# Fitting a minibinder to a bacterial cysteine-rich domain

The surface covered by the binder combined helices and loops, with hydrophobic side chains, accessible backbone groups and a scattering of charges. It belonged to a bacterial cysteine-rich domain-containing protein.

Target sequence: MKYAPFFGCMITVKYPQMEAAVRKTARNLGMELVDLEGFSCCPDPIFFKATDKLTWLTIAARNICIAEEAGLDMVTMCSGCTATLSEANFHLSTEPELKEKVNQRLKRIGREYKGTISVRHIVTVLRDDLGIDRVRESVKRPLGGIKVGIHYGCHLLKPSEIMRVDDPDYPTILEKLFSAIGAEIVHHEKQALCCGKACMSENIPEKMTYDVLTSLKKSGANLMGLICPTCFDEFDLGQIKLSRKYNQDLTIPILYYFQLLGLAQGLSPQEVGLHLHKTKTDQIVEKLAGSN

Starting minibinder, 79 residues: QRLSRRERRQRRRLRRFLARHVPPKPRLWRRLRLDLRVLRRHPRAVRRADAVLRRFGGDPVAAVQAVQFAAIKAELDGQ

The two are predicted to dock like this:
Amino acid sequence: MKYAPFFGCMITVKYPQMEAAVRKTARNLGMELVDLEGFSCCPDPIFFKATDKLTWLTIAARNICIAEEAGLDMVTMCSGCTATLSEANFHLSTEPELKEKVNQRLKRIGREYKGTISVRHIVTVLRDDLGIDRVRESVKRPLGGIKVGIHYGCHLLKPSEIMRVDDPDYPTILEKLFSAIGAEIVHHEKQALCCGKACMSENIPEKMTYDVLTSLKKSGANLMGLICPTCFDEFDLGQIKLSRKYNQDLTIPILYYFQLLGLAQGLSPQEVGLHLHKTKTDQIVEKLAGSN
Amino acid sequence: QRLSRRERRQRRRLRRFLARHVPPKPRLWRRLRLDLRVLRRHPRAVRRADAVLRRFGGDPVAAVQAVQFAAIKAELDGQ
Repeated sequence: MKYAPFFGCMITVKYPQMEAAVRKTARNLGMELVDLEGFSCCPDPIFFKATDKLTWLTIAARNICIAEEAGLDMVTMCSGCTATLSEANFHLSTEPELKEKVNQRLKRIGREYKGTISVRHIVTVLRDDLGIDRVRESVKRPLGGIKVGIHYGCHLLKPSEIMRVDDPDYPTILEKLFSAIGAEIVHHEKQALCCGKACMSENIPEKMTYDVLTSLKKSGANLMGLICPTCFDEFDLGQIKLSRKYNQDLTIPILYYFQLLGLAQGLSPQEVGLHLHKTKTDQIVEKLAGSN
Repeated sequence: QRLSRRERRQRRRLRRFLARHVPPKPRLWRRLRLDLRVLRRHPRAVRRADAVLRRFGGDPVAAVQAVQFAAIKAELDGQ
């Protein structure tokens, strides 16, 4: 299966290690990513949507047109990008008057939204198109001894009619994916809580981030595992700031799923860019060396 | 504009990582160059982008989004 990869602004600008991990692990899984010209930011599902909703929607539709013109489904690596693009795809395919309004604007730049392709978060491609067994079979170095506290966030699952990823109250997709690479899943009460980054207000994001980190630290997890670069950005840097502010050790390694998948497939910590994180990852590297 | 020693070291690490592990990104640079050319021709779009940049100052992701949103809006509107 061929897919148009949509990495988005956060990965492209700040987190090349996530792109590297996705590309290297997708290759090992036989998943073909076909790079396309002209993609922009998604755009941001909160600030730009609130500021100019019609333009926000039209720019999202423009990105979909690029994949549509190539005849490829889009695969996204960020819950926020998935939310923007899936919301656009849903409303434009089900509301003819809105579709016409957006297409009148797109015509000026020589594009037309037709609704012919799907927007997929990459984890749904792993579950539904490749299968969990394919992911498990790609593992050369099971992550035994690693306890993962999963962070789902607020954009992957909801609204479930649009996102269509999993049960919004009792999801299993990430548990299955992390278990497939040999990790032990540790549940915590705040694992679905928003990371706070989606809120533009100061202090409110910090409290949400604090609550998630304290919940995770109490759980006994060795690391937080997640699938959104925006959540990564908040937790990797935010734990340092909050540890200082509260005079409390809130630090824990934060890893993107595809970095862990890469390690399980035999990639080195350097190949998946663990050394680029603000928070030290030495504990995880040591555990992997000691496990096998 | 001036980077600390720590920031300069992190940028070098990121450049080395990009060179070794990620395909070259001429598509990104080409898109951003186009967006900046559009903004130079559209003063109202520049002001809109600048307002966002001032609000989220120093965040490189916000900067890319502000530039692209304003530039594409100008193209959509014929401005």

The binder's fourth helix supplied most of the interface, running from target V13 past I59 to R105, while its third helix covered target F47. All structures were computer models, and effects on binding were predicted from them rather than measured. Each round made one replacement in the parent sequence, meaning the best design up to that point.

## Helices 2, 3 and 4 across the site

Round 1 made the replacement R31->N in helix 2, and predicted binding was reduced. The arginine had no stable partner on the target, whereas the asparagine met target G38 and hydrogen-bonded to the backbone of F39. These added contacts did not explain the decline.

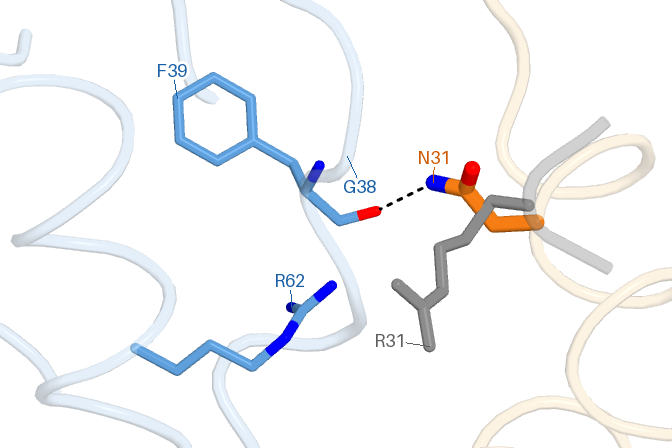
R31->N near target G38, F39 and R62, with the old side chain gray, the new one orange and target residues blue. Throughout, dashed lines are the polar contacts of just the one model drawn; the discussion ignores those that don't recur across predictions.

In round 2, F56->E in helix 3 was predicted to bind worse. The phenylalanine had rested against target F47 and M200. Glutamate made no lasting contact, and binder R55 also lost touch with F47. A charged group was probably a poor substitute for a ring on this hydrophobic patch.

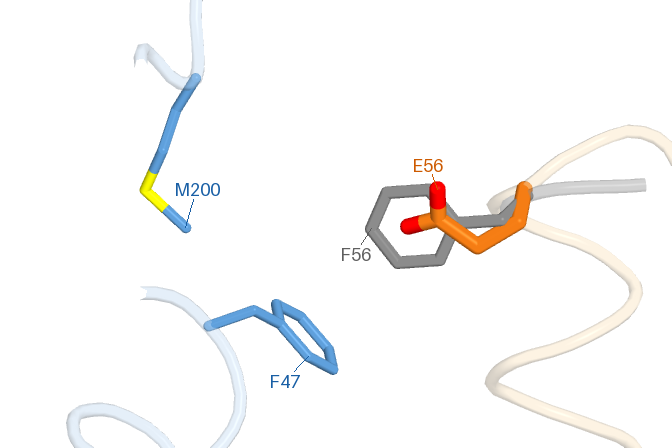
F56->E beside target F47 and M200.

Round 3 tried F69->N in helix 4, which came out behind in the prediction. The ring had lain among target P43, F48, D52, T55, W56 and I59, but asparagine reached only F48. Binder Q65 also lost its hydrogen bond to the backbone of target D44. The smaller, polar side chain apparently left much of this surface uncovered.

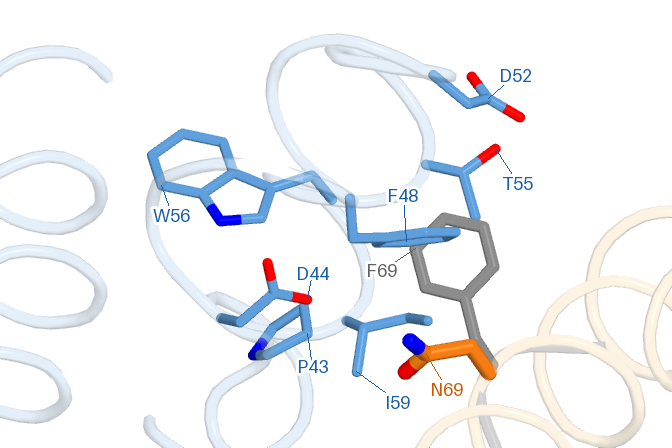
F69->N among target P43, F48, D52, T55, W56 and I59.

With L28->N in helix 2, round 4 gave what was expected to be a weaker binder. Leucine had made no consistent contact, while asparagine hydrogen-bonded to target T12. The new bond may not have repaid the cost of placing asparagine, a poor helix former, in a helix.

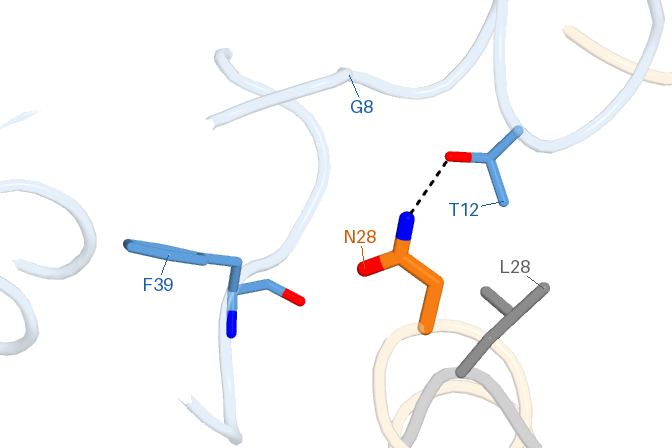
L28->N near target G8, T12 and F39.

Round 5 placed Q68->Y in helix 4, and predicted binding was greatly reduced. Glutamine had leaned on target S40 and hydrogen-bonded to the backbone of C41. Tyrosine kept neither interaction, and binder K73 lost its hydrogen bond to target T55. A bulky, rigid ring presumably could not reproduce the amide's fit against the backbone.

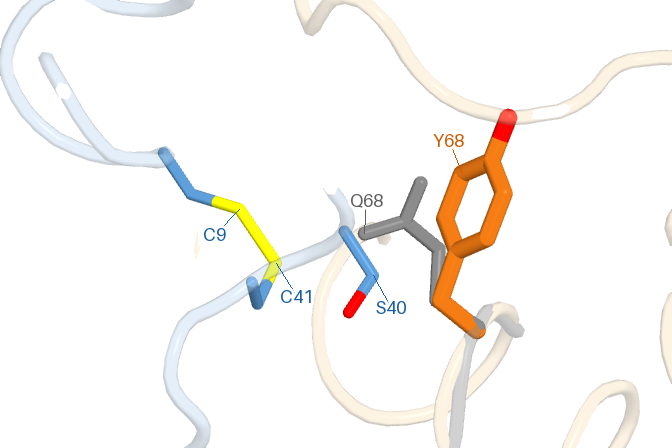
Q68->Y beside target C9, S40 and C41.

## Where helices 3 and 4 meet

In round 6, V61->E near the start of helix 4 was predicted to bind better. Valine had touched target C9, M10, V13 and K14. Glutamate kept M10, reached C199 and formed a salt bridge with K14, although it also approached the negative charge of target D233. Binder V64 moved from target V13 to C9. The longer reach and the charge pairing may both have helped, and this design became the parent sequence.

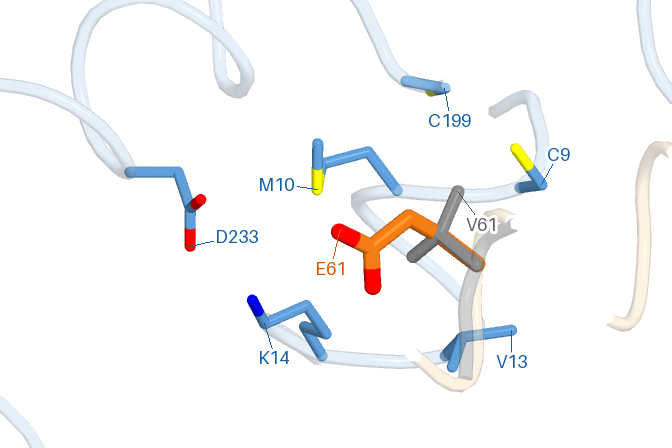
V61->E among target C9, M10, V13, K14, C199 and D233.

Round 7 made V64->A, one turn along helix 4, and came out far behind in the prediction. Valine had sat against target C9 and C41, which alanine only grazed. The binder shifted, bringing its L14 and F17 onto target P16, while its R31 lost the contacts with target C9 and T12 present in the new parent sequence. Valine's bulk seemed to help seat the helix.

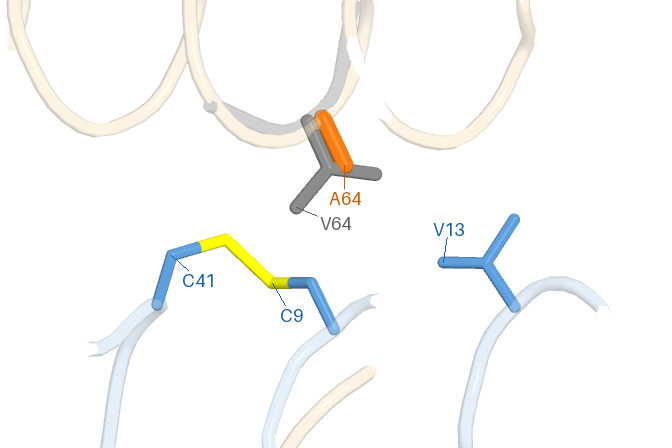
V64->A near target C9, V13 and C41.

Round 8 returned to helix 3 with F56->L, and predicted binding was reduced. In the parent sequence the ring spanned target F47, M200, S201 and E202, but leucine touched only F47 and F48. The binder again shifted, and its R55 lost a salt bridge to target E202. Together with round 2, this suggested that the site called for the breadth of a ring as well as hydrophobicity.

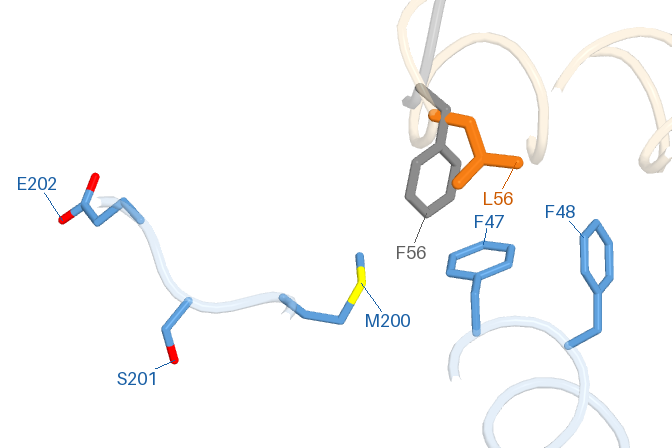
F56->L among target F47, F48, M200, S201 and E202.

## The two ends of helix 4 and the helix 2 flank

In round 9, G78->D in the C-terminal tail left predicted binding essentially unchanged. Glycine had only brushed target R108, and aspartate formed no lasting contact despite its complementary charge. Elsewhere, binder R31 slipped off target C9. The replacement was not kept.

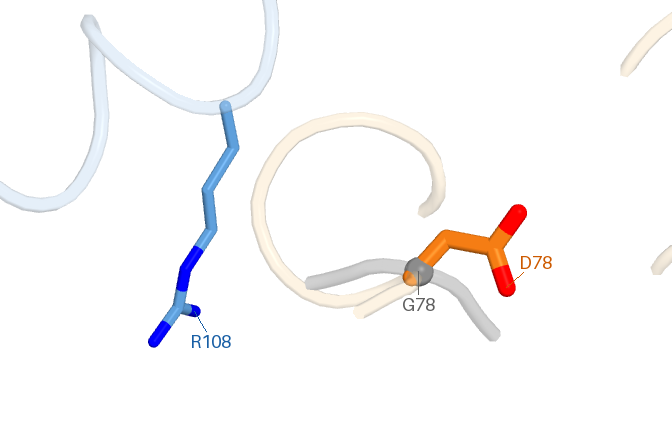
G78->D near target R108.

Round 10 introduced E75->I late in helix 4, giving what was expected to be a much weaker binder. Both side chains merely skimmed target R108 and I109, so local contacts offered no explanation. At the far end of the helix, binder E61 lost target C199 and its salt bridge to K14, which paired with binder D59 instead.

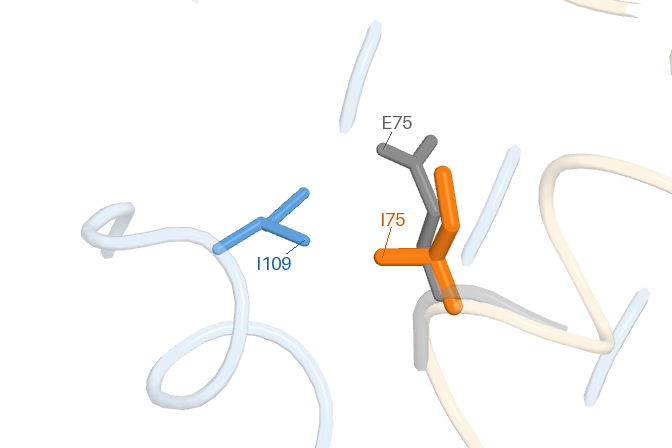
E75->I near target I109.

Round 11 tested P60->V at the start of helix 4, and the design was predicted to bind far worse. Valine, like proline, lay against target V13. Elsewhere, binder R13 and L14 gained contacts around target H275 and L276, binder R31 lost target C9 and T12, and binder E61 lost its salt bridge. The branched side chain may have altered how the helix sat.

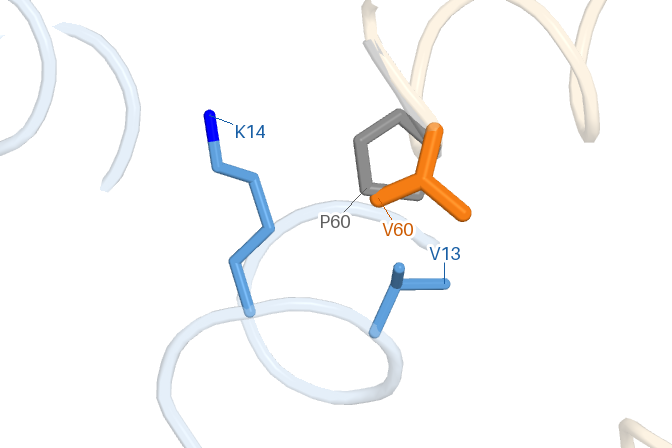
P60->V beside target V13 and K14.

At the same position, P60->M in round 12 came out far behind in the prediction. Methionine also kept the contact with target V13, but binder R31 and V64 both left target C9, and binder L14 and F17 met target P16. Since both a flexible and a branched side chain fared badly, bulk was a plausible shared problem.

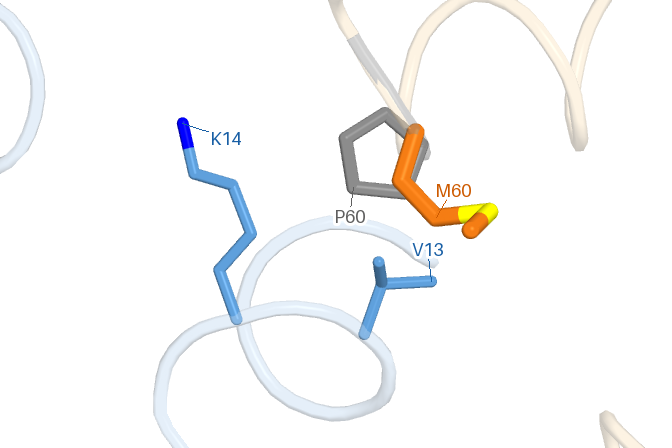
P60->M beside target V13 and K14.

Round 13 made R31->W in helix 2, and predicted binding was sharply reduced. The arginine in this parent sequence touched target C9 and hydrogen-bonded to T12. Tryptophan lay against target F39 and S40 instead, and binder E61 lost its salt bridge. As in round 1, new contacts around F39 apparently did not make up for removing a long, flexible, positive side chain.

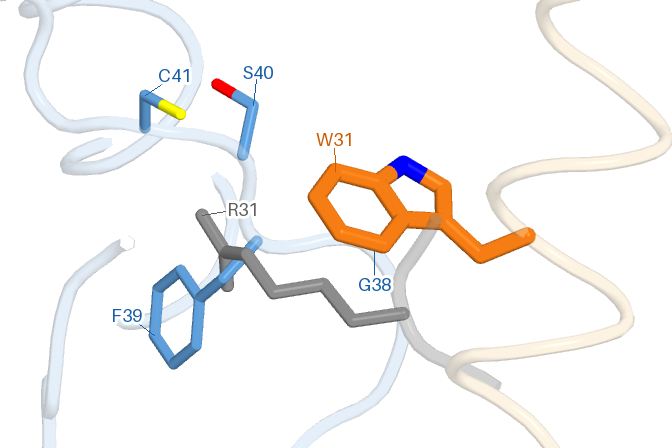
R31->W near target G38, F39, S40 and C41, with the old binder superimposed on the new pose.

In round 14, E75->L in helix 4 was predicted to bind worse. Leucine, like glutamate, had only glancing contact with target R108 and I109, while binder V64 traded target C41 for V13. The penalty was milder than with isoleucine, consistent with leucine being the better helix former, but the contacts did not reveal why glutamate was preferred to both.

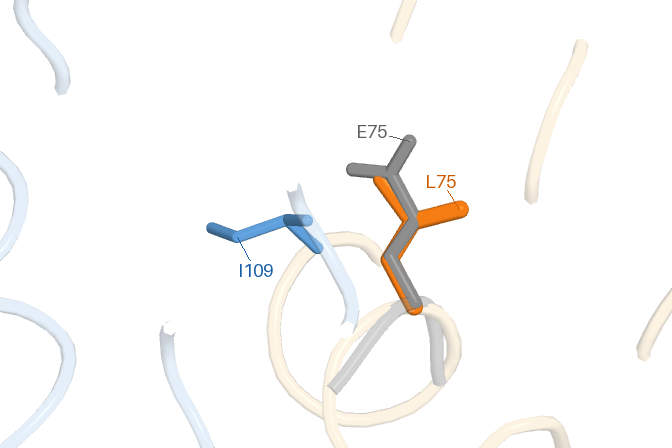
E75->L near target I109.

Round 15 tried P60->A at the start of helix 4, and predicted binding was improved. Alanine scarcely reached target V13, where proline had rested. Binder P23 now met V13, and binder K25 hydrogen-bonded to the backbone of target T12. Unlike valine or methionine, the small side chain may have left room for this binder loop to approach. Binder R31 lost target C9 and T12, and binder E61 lost its salt bridge to target K14, so those losses alone were unlikely to explain the earlier setbacks. The replacement was kept.

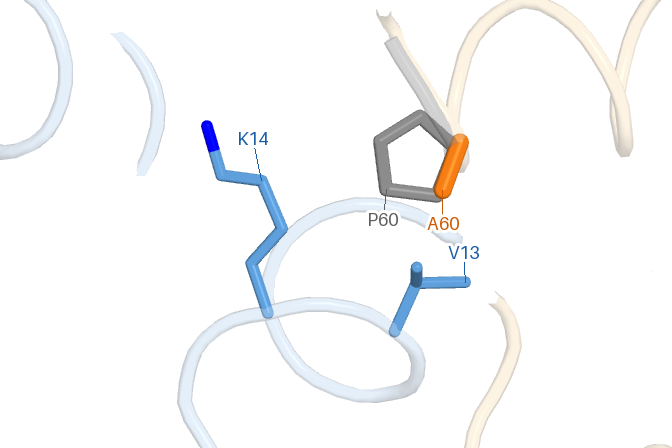
P60->A beside target V13 and K14.

## The whole interface

The best design carried P60->A/V61->E and was expected to be a much stronger binder than the starting one. Its interface was modelled with confidence.

Final sequence: QRLSRRERRQRRRLRRFLARHVPPKPRLWRRLRLDLRVLRRHPRAVRRADAVLRRFGGDAEAAVQAVQFAAIKAELDGQ

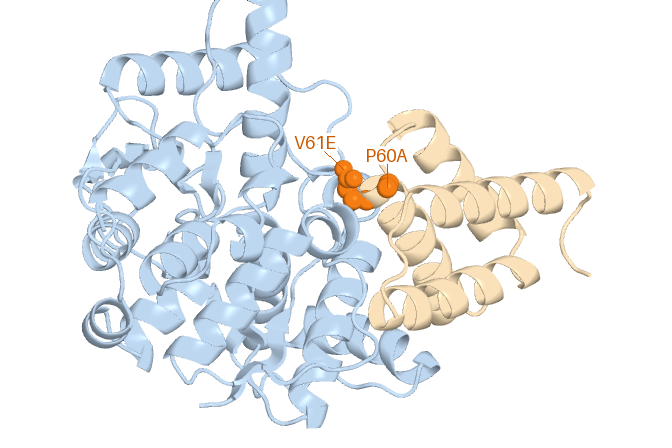
The final complex, with the target pale blue, the binder pale orange and the side chains from P60->A/V61->E as orange spheres.

The predictions favored a binder with aromatic rings at position 56, over target F47 and M200, and at position 69, among target F48, W56 and I59. They also favored glutamine at 68 for bonding to the target backbone, valine's modest bulk at 64, a small residue at 60 and glutamate at 61, reaching target M10 and C199. Salt bridges lined the final interface, including binder R27 and R30 with target E37, binder K73 with target D52, and binder D77 with target R105, although these were never tested by replacement.

The predictions disfavored removing either ring, putting tyrosine at 68, shrinking 64 or placing valine or methionine at 60. They likewise argued against asparagine at 28, giving up the arginine at 31, or making 75 hydrophobic. A new hydrogen bond did not by itself improve predicted binding, and even a position with little target contact could matter.